# Point mutations in a minibinder against a Frankiaceae prolyl aminopeptidase

Target, prolyl aminopeptidase from Frankiaceae: MVLVHGARDQASSFDRVAEALGGIDVISYDRRGWGESPAWDGAHAGIAGHTDDLLAIVGDRPATVVGHSWGGHVAVAAAIRRPDLIMSVGLWETAIQWAPWWPVEHRQLIIDAVERVKRKPPGTPQQDRERTLFVAEATEMMSPPYDLARLKVGCIAGYGTGPYPLFGPGVRAFAELMGVELFELPDATHMAHRENPEDFARFVRRAIALGQPTGAS

Starting minibinder: MSAKEQRLAALRILLRGLLAAATAEIEVVKATDSVLLAKVYFIKDGERKVGEAKVTRTKPKEKPNLTILSIVLEVDGKKSRLRIFPWENG

Predicted complex (target, then binder):
């Protein structure tokens, strides 16, 4: 299976999740421009470029993909393009912010965060690059990056109930409207893969189970 | 699969996924139980590229069936990173 990190994150944030999964082969990688991956060549790779990278990593071995936050968009886009290779997807607190049913308060918080980042004084070269990437990734999701109705593989959507549970209402609406399995994690935050790796691993196992034939035969 | 073969297979995944270089030539420079160093050679946009790869292999004491592979490839001063968590006997 493959784990895809969100904005302002890196592959190593999943190390404890991967160790907790037991008996499951896991791949994680730094998305273009994040972590130690090659520097962005002045343009956002976009959902299409990040999807190309994920599908090339998967190769010809069918896999479940779990995306954290923005990484969930990469998982969905890959599953729409290659449902023969992506067995199922898990989305941890992935904001469908272009959708009219996504909570307007959460969409406004994302807009406000983008504007706040744009107003920051110059930092280190790495900080400035990461801010540019954050703005570009958030801005791309203001319009539909893919047709969500084309998602045909099993999907599970997860959220935490911890302090400031901003994603809960939107993730519940997504699960209801799309008929997607819902996973609620008590006291977890957006950073559950770092803070609650054993519990996040349970979410990943549920995603894997959706992509497998039932054990009844 | 040997530890060397496993690390080379992991490097192939990074090359395919992040460099679009599935057919790169790999020259192993050094291999110990924990570290494999290699040069990789490929063509990109008509130009010959040379990269330096480091594959670190770790076996956690508390999880004897787990191997952790950390792959870093540097090409033209830019790093690509991939991590793999294979489960095996021993």
């Amino acid at each position: 299976m493959v784990l895809v990190h969100g904005a302002r994150d890196q592959a190593s944030s999943f190390d404890r999740v991967a160790e907790a999964l037991g008996g499951i082969d896991v791949i994680s990688y730094d998305r273009r421009g994040w972590g130690e991956s090659p520097a962005w060549d002045g343009a956002h790779a976009g959902i299409a470029g990040h999807t190309d990278d994920l599908l090339a990593i998967v190769g010809d071995r069918p896999a479940t993909v779990v995306g954290h936050s923005w990484g969930g968009h990469v998982a969905v886009a890959a599953a729409i393009r290659r449902p023969d290779l992506i067995m199922s997807v898990g989305l941890w607190e992935t904001a469908i912010q272009w959708a009219p049913w996504w909570p307007v308060e959460h969409r406004q918080l994302i807009i406000d965060a983008v504007e706040r980042v744009k107003r920051k004084p110059p930092g280190t070269p790495q900080q400035d690059r990461e801010r540019t990437l954050f703005v570009a990734e958030a801005t791309e999701m203001m319009s539909p990056p893919y047709d969500l109705a084309r998602l045909k593989v099993g999907c599970i959507a997860g959220y935490g109930t911890g302090p400031y549970p901003l994603f809960g209402p939107g993730v519940r609406a997504f699960a209801e409207l799309m008929g997607v399995e819902l996973f609620e994690l008590p006291d977890a935050t957006h950073m559950a893969h770092r803070e609650n790796p054993e519990d996040f691993a349970r979410f990943v196992r549920r995603a894997i189970a959706l992509g497998q034939p039932t054990g009844a035969s | 699969m040997s530890a060397k073969e496993q690390r080379l297979a992991a490097l192939r995944i990074l090359l395919r996924g992040l460099l679009a270089a599935a057919t790169a030539e790999i020259e192993v420079v050094k291999a110990t139980d924990s570290v494999l160093l290699a040069k990789v050679y490929f063509i990109k946009d008509g130009e010959r590229k040379v990269g330096e790869a480091k594959v670190t292999r770790t076996k956690p004491k508390e999880k004897p069936n787990l191997t952790i592979l950390s792959i870093v490839l540097e090409v033209d001063g830019k790093k690509s990173r991939l991590r793999i968590f294979p489960w095996e006997n021993g």

All structures and outcomes below are computed predictions, with no laboratory measurement behind them.

## 1. Leucine 82 to alanine

Mutation of binder leucine 82 to alanine is predicted to be strongly unfavorable for binding. In the parent, here the starting design, Leu82 projects from strand 5 against target Ile27, Tyr29 and Ile57. Alanine reaches only Tyr29, and binder Arg16 and Leu18 also lose contacts, suggesting that leucine supports a larger packing cluster.

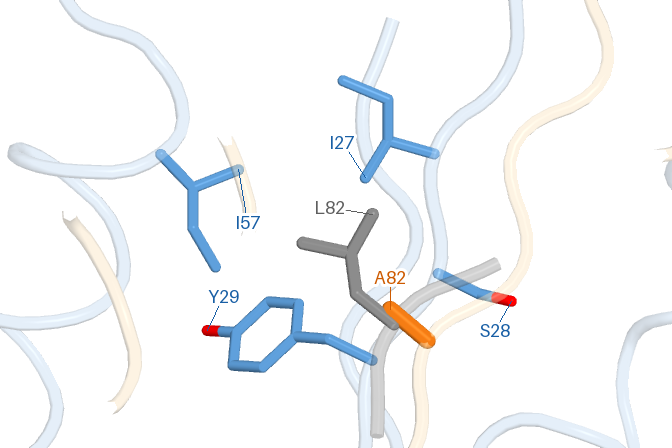
Leucine 82 (gray) to alanine (orange), with target Ile27, Tyr29 and Ile57 in blue. Here and below, any dashes link polar atoms that lie close in one sampled model; only those that persist from model to model count as bonds in the text.

## 2. Leucine 18 to valine

Versus the parent, the leucine 18 to valine mutant is predicted to be a much weaker binder. Leu18, in helix 1, rests against target Tyr29 and Asp53. Valine keeps the backbone hydrogen bond to target Arg32 but loses this packing, probably because it is too short.

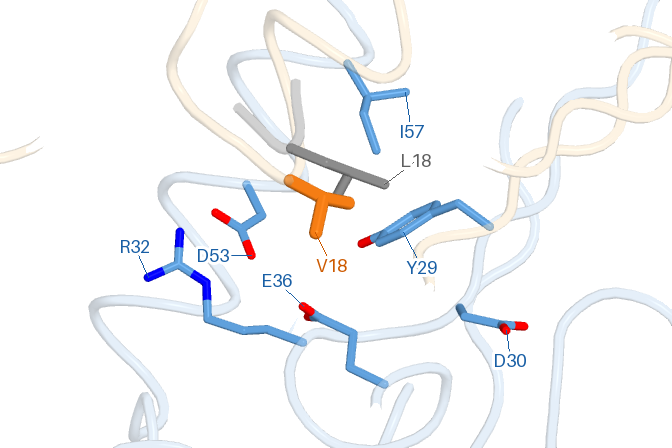
Leucine 18 to valine, with target Tyr29, Arg32 and Asp53.

## 3. Leucine 18 to isoleucine

With leucine 18 changed to isoleucine, binding is expected to fall far below the parent's. Isoleucine retains the same target partners, so its own contacts do not explain the drop. Its earlier branching may disturb its neighbors, since binder Leu82 parts from target Ile57.

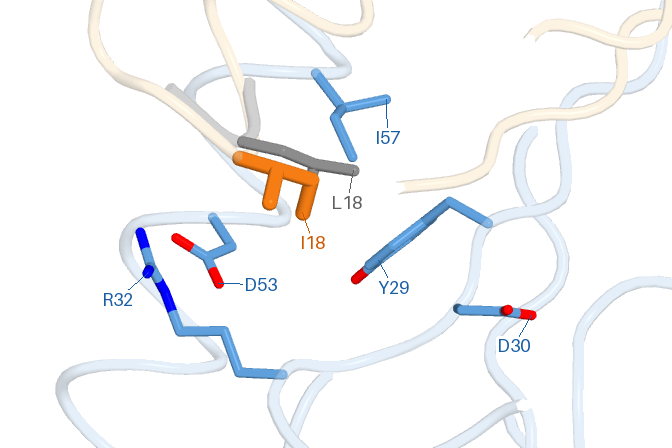
Leucine 18 to isoleucine, with target Tyr29, Asp53 and Ile57.

## 4. Lysine 63 to aspartate

Put simply, lysine 63 to aspartate makes the modelled binder hold much less tightly. Lys63, in a loop, lies against target Glu19 and hydrogen-bonds to its backbone. Aspartate instead places a negative charge beside that glutamate. The pose shifts, plausibly through repulsion, and binder Arg16 loses its hydrogen bonds.

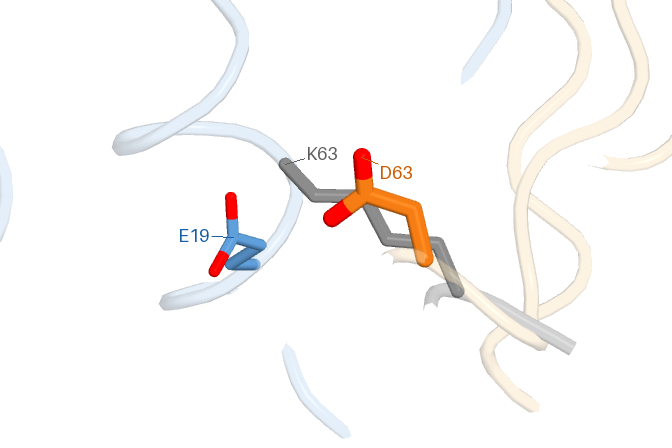
Lysine 63 to aspartate near target Glu19, with the parent overlaid on the new pose.

## 5. Lysine 63 to asparagine

The lysine 63 to asparagine mutant shows greatly reduced predicted binding. Asparagine only grazes target Glu19 and misses the hydrogen bond to its backbone. Avoiding a negative charge is apparently insufficient, and lysine's reach or positive charge may be needed.

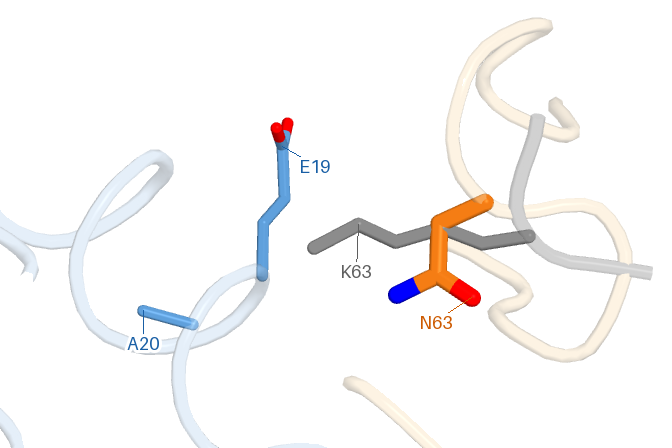
Lysine 63 to asparagine, with target Glu19 and Ala20.

## 6. Lysine 63 to phenylalanine

For lysine 63 to phenylalanine, the computed effect on binding is unfavorable. The ring contacts target Asp15 and Glu19 but cannot donate lysine's hydrogen bond. The pose shifts, and new contacts elsewhere seem not to offset those lost by binder Arg16 and Leu18.

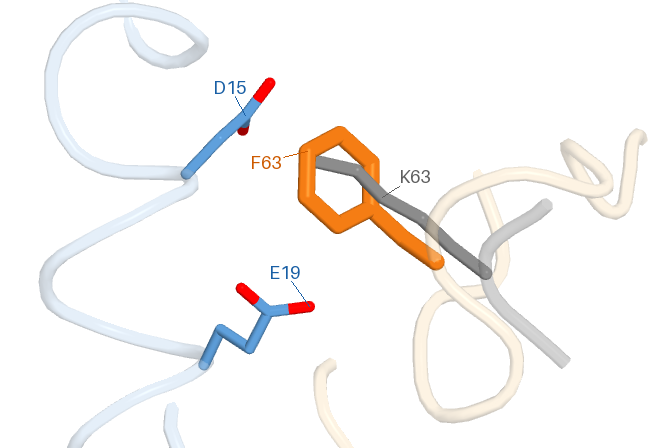
Lysine 63 to phenylalanine near target Asp15 and Glu19, with the parent overlaid on the new pose.

## 7. Lysine 63 to leucine

Compared with the parent, the lysine 63 to leucine mutant is predicted to bind far more weakly. It cannot be placed reliably on the target, so its contacts are unknown. Like the other replacements, leucine lacks the ammonium group that presumably suits target Glu19.

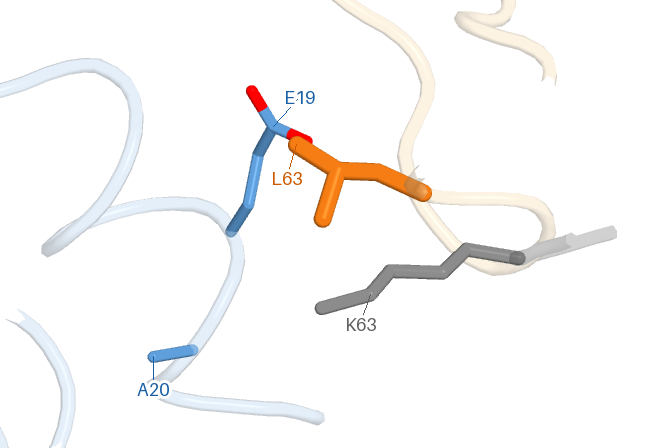
Lysine 63 to leucine near target Glu19 and Ala20, with the mutant overlaid on the parent's pose.

## 8. Arginine 81 to lysine

Once arginine 81 is mutated to lysine, binding is expected to decrease. This strand 5 position keeps its salt bridge to target Glu36 and gains contact with Pro38, but loses its backbone pairing and packing with Asp30. With charge preserved, the cost may lie in the shifted pose, which also breaks the hydrogen bonds of binder Arg16. The starting design remains the parent.

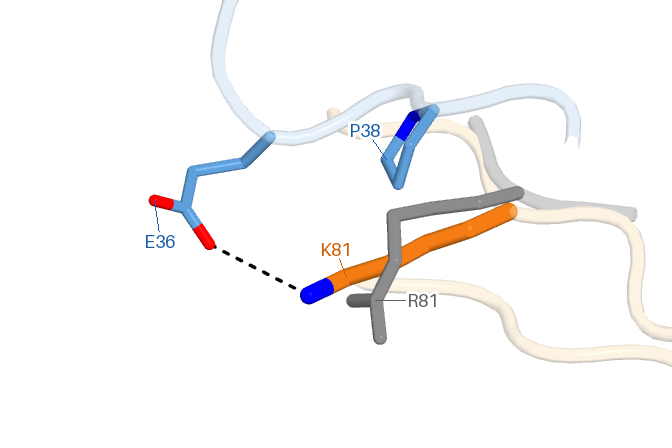
Arginine 81 to lysine near target Glu36 and Pro38, with the parent overlaid on the new pose.

## 9. Arginine 7 to glutamine

The arginine 7 to glutamine mutant shows improved predicted binding and becomes the parent. Neither residue at this helix 1 position touches the target consistently. Binder Trp87 gains contact with target Glu19, while binder Ile13, Ile68 and Lys79 lose packing. These changes do not clearly explain the gain.

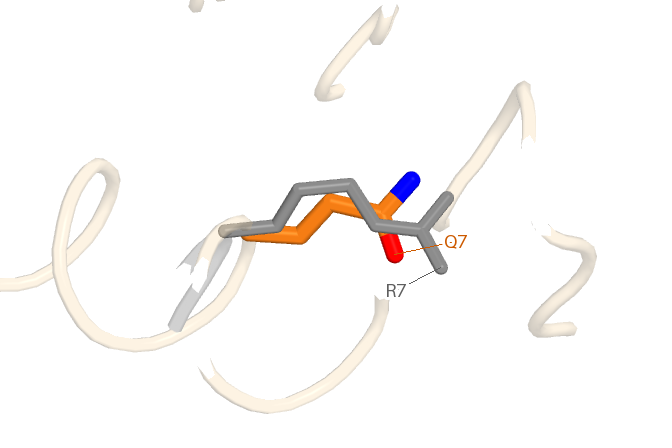
Arginine 7 to glutamine, with no target residue near enough to draw.

## 10. Leucine 18 to alanine

In the new parent, leucine 18 to alanine is predicted to be strongly unfavorable. Alanine loses both the packing against target Tyr29 and Asp53 and the backbone hydrogen bond to Arg32. Together with valine and isoleucine, this suggests that leucine's size and shape both matter.

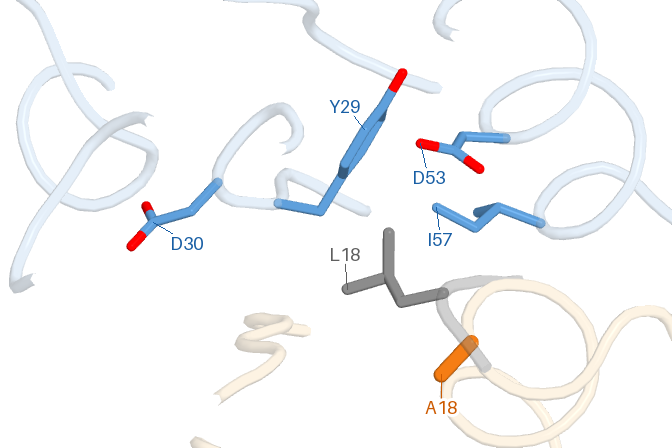
Leucine 18 to alanine, with target Tyr29, Asp53 and Ile57.

## 11. Arginine 81 to asparagine

Versus the parent, the arginine 81 to asparagine mutant is predicted to bind about equally well, and it is not retained. Asparagine gives up the salt bridge to target Glu36 but preserves backbone pairing with Asp30. Binder Lys79 gains backbone hydrogen bonds to target Glu36 and Ser37, which may compensate.

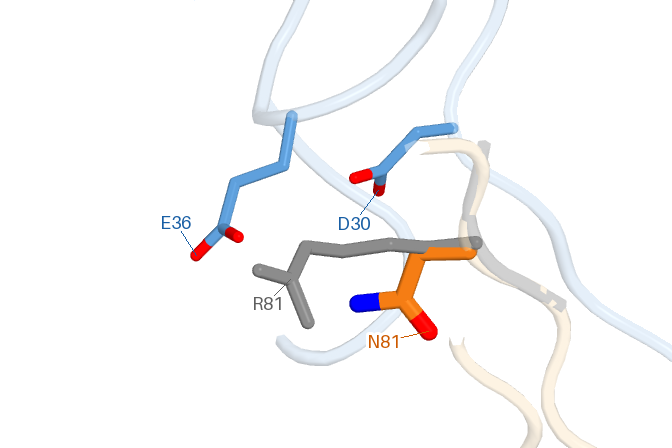
Arginine 81 to asparagine, with target Asp30 and Glu36.

## 12. Arginine 81 to lysine in the Gln7 parent

When arginine 81 is changed to lysine in this parent, binding is expected to stay level, and arginine is kept. Lysine reproduces the contacts with target Asp30 and Glu36. The contrast with mutant 8 suggests that keeping the pose and backbone pairing matters more than the particular side chain.

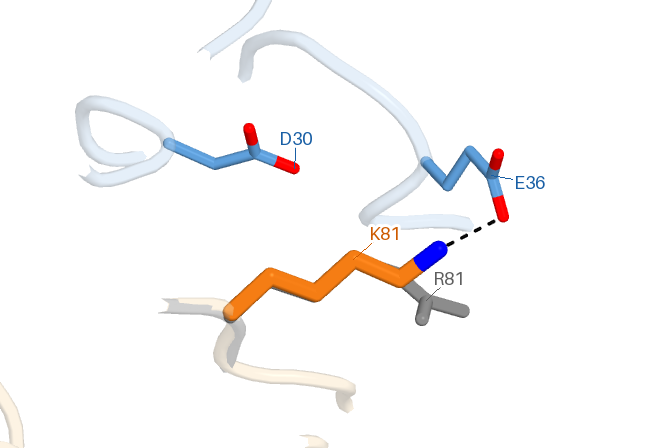
Arginine 81 to lysine, with target Asp30 and Glu36.

## 13. Arginine 16 to methionine

In short, arginine 16 to methionine greatly loosens the predicted hold on the target. From helix 1, Arg16 hydrogen-bonds to the backbone of target Ala56 and Ile57, near a helix end where carbonyls are typically exposed. Methionine has no side-chain donor and merely brushes Ala56, which probably explains the loss.

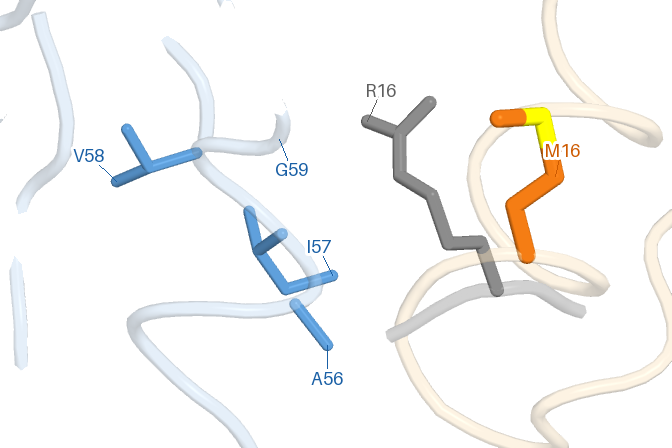
Arginine 16 to methionine, with target Ala56, Ile57, Val58 and Gly59.

## 14. Proline 86 to lysine

The proline 86 to lysine mutant shows stronger computed binding and becomes the parent, retaining Gln7. Pro86, in strand 5, scarcely meets target Asp25, whereas lysine forms a salt bridge with it. Binder Lys79 also regains contacts with target Glu36, although some packing is lost elsewhere. The new charge pair is a likely contributor, and removing proline may also relax the strand.

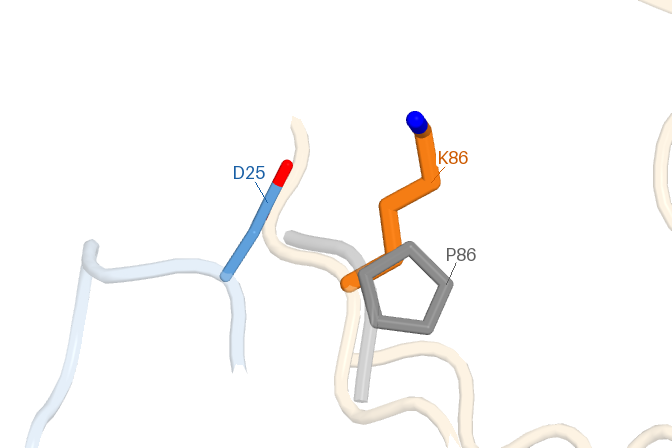
Proline 86 to lysine, with target Asp25.

## 15. Leucine 82 to phenylalanine

The prediction for leucine 82 to phenylalanine is unfavorable. The ring keeps contact with target Tyr29 and Ile57 but loses Ile27, and binder Arg16 trades its hydrogen bonds to the target backbone for a salt bridge with Asp60. Since alanine also fares poorly, the site seems to suit an intermediate size.

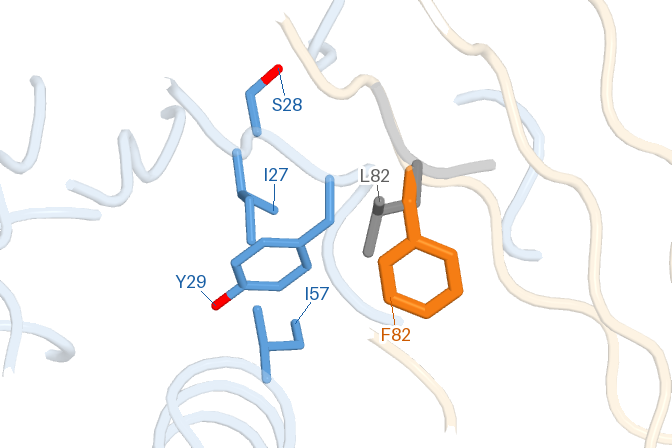
Leucine 82 to phenylalanine, with target Ile27, Tyr29 and Ile57.

## 16. Arginine 83 to glutamate

Relative to the parent, the arginine 83 to glutamate mutant is predicted to be a far weaker binder. Arg83, in strand 5, lies against target Ala11 and Ser12, forms a salt bridge with Asp15 and pairs with the Ser28 backbone. The mutant adopts a different pose, with Glu83 beside the like-charged target Asp30. Repulsion from Asp15 plausibly disfavors the original alignment.

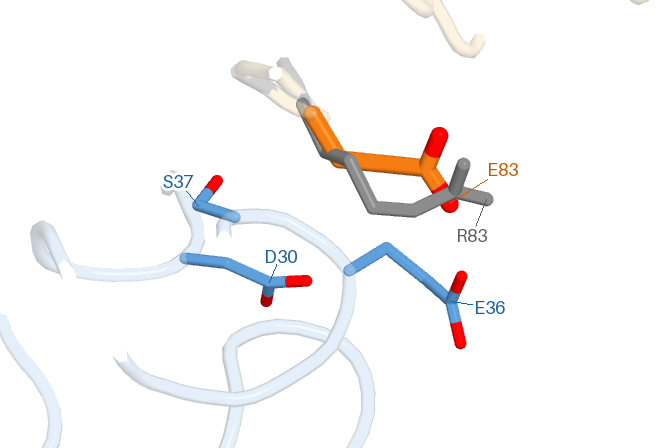
Arginine 83 to glutamate near target Asp30, Glu36 and Ser37, with the parent overlaid on the new pose.

## 17. Lysine 86 to arginine

With lysine 86 changed to arginine, binding is expected to remain about the same, and lysine is kept. Arginine rests against target Asp25 without the salt bridge, so a long, positive side chain nearby may suffice.

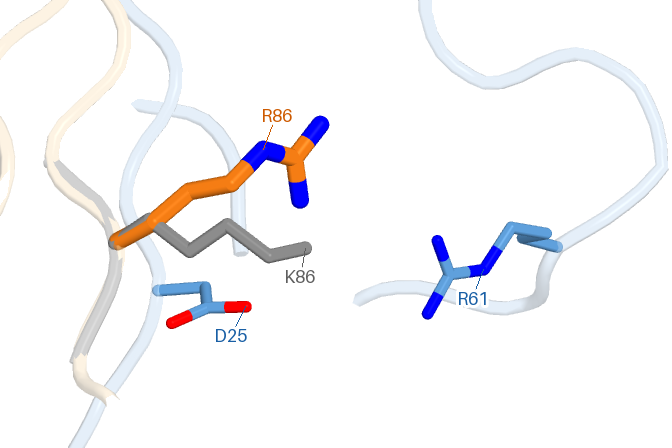
Lysine 86 to arginine, with target Asp25 and Arg61.

## Final design and target preferences

The best design is mutant 14, which combines arginine 7 to glutamine with proline 86 to lysine and is predicted to bind far better than the starting design.

Final sequence: MSAKEQQLAALRILLRGLLAAATAEIEVVKATDSVLLAKVYFIKDGERKVGEAKVTRTKPKEKPNLTILSIVLEVDGKKSRLRIFKWENG

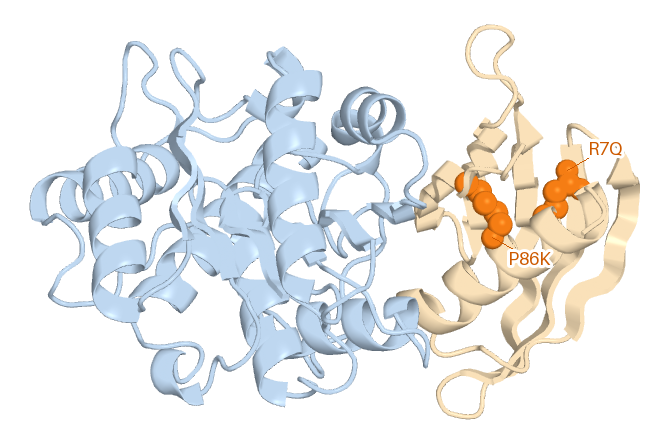
The final complex, with the target pale blue, the binder pale orange, and binder Gln7 and Lys86 as orange spheres.

The predictions favor a binder strand whose backbone pairs with target Val26, Ser28, Asp30, Glu36 and Ser37. Beside it, leucine is preferred at binder positions 18 and 82, around target Tyr29, over the smaller, differently branched or aromatic replacements tried. Binder Ile84, Phe85 and Trp87 add packing but are untested.

Long, positive side chains are favored around this core: binder Arg16 for the backbone of target Ala56 and Ile57, Lys63 for target Glu19, Arg83 for target Asp15, and lysine or arginine at 86 for target Asp25. Position 81 tolerates asparagine or lysine when its backbone pairing persists, and glutamine is preferred to arginine at 7 for no evident structural reason. The predictions argue against uncharged replacements at 16 and 63, proline at 86, and acidic residues at 63 or 83, where they would face the target's carboxylates.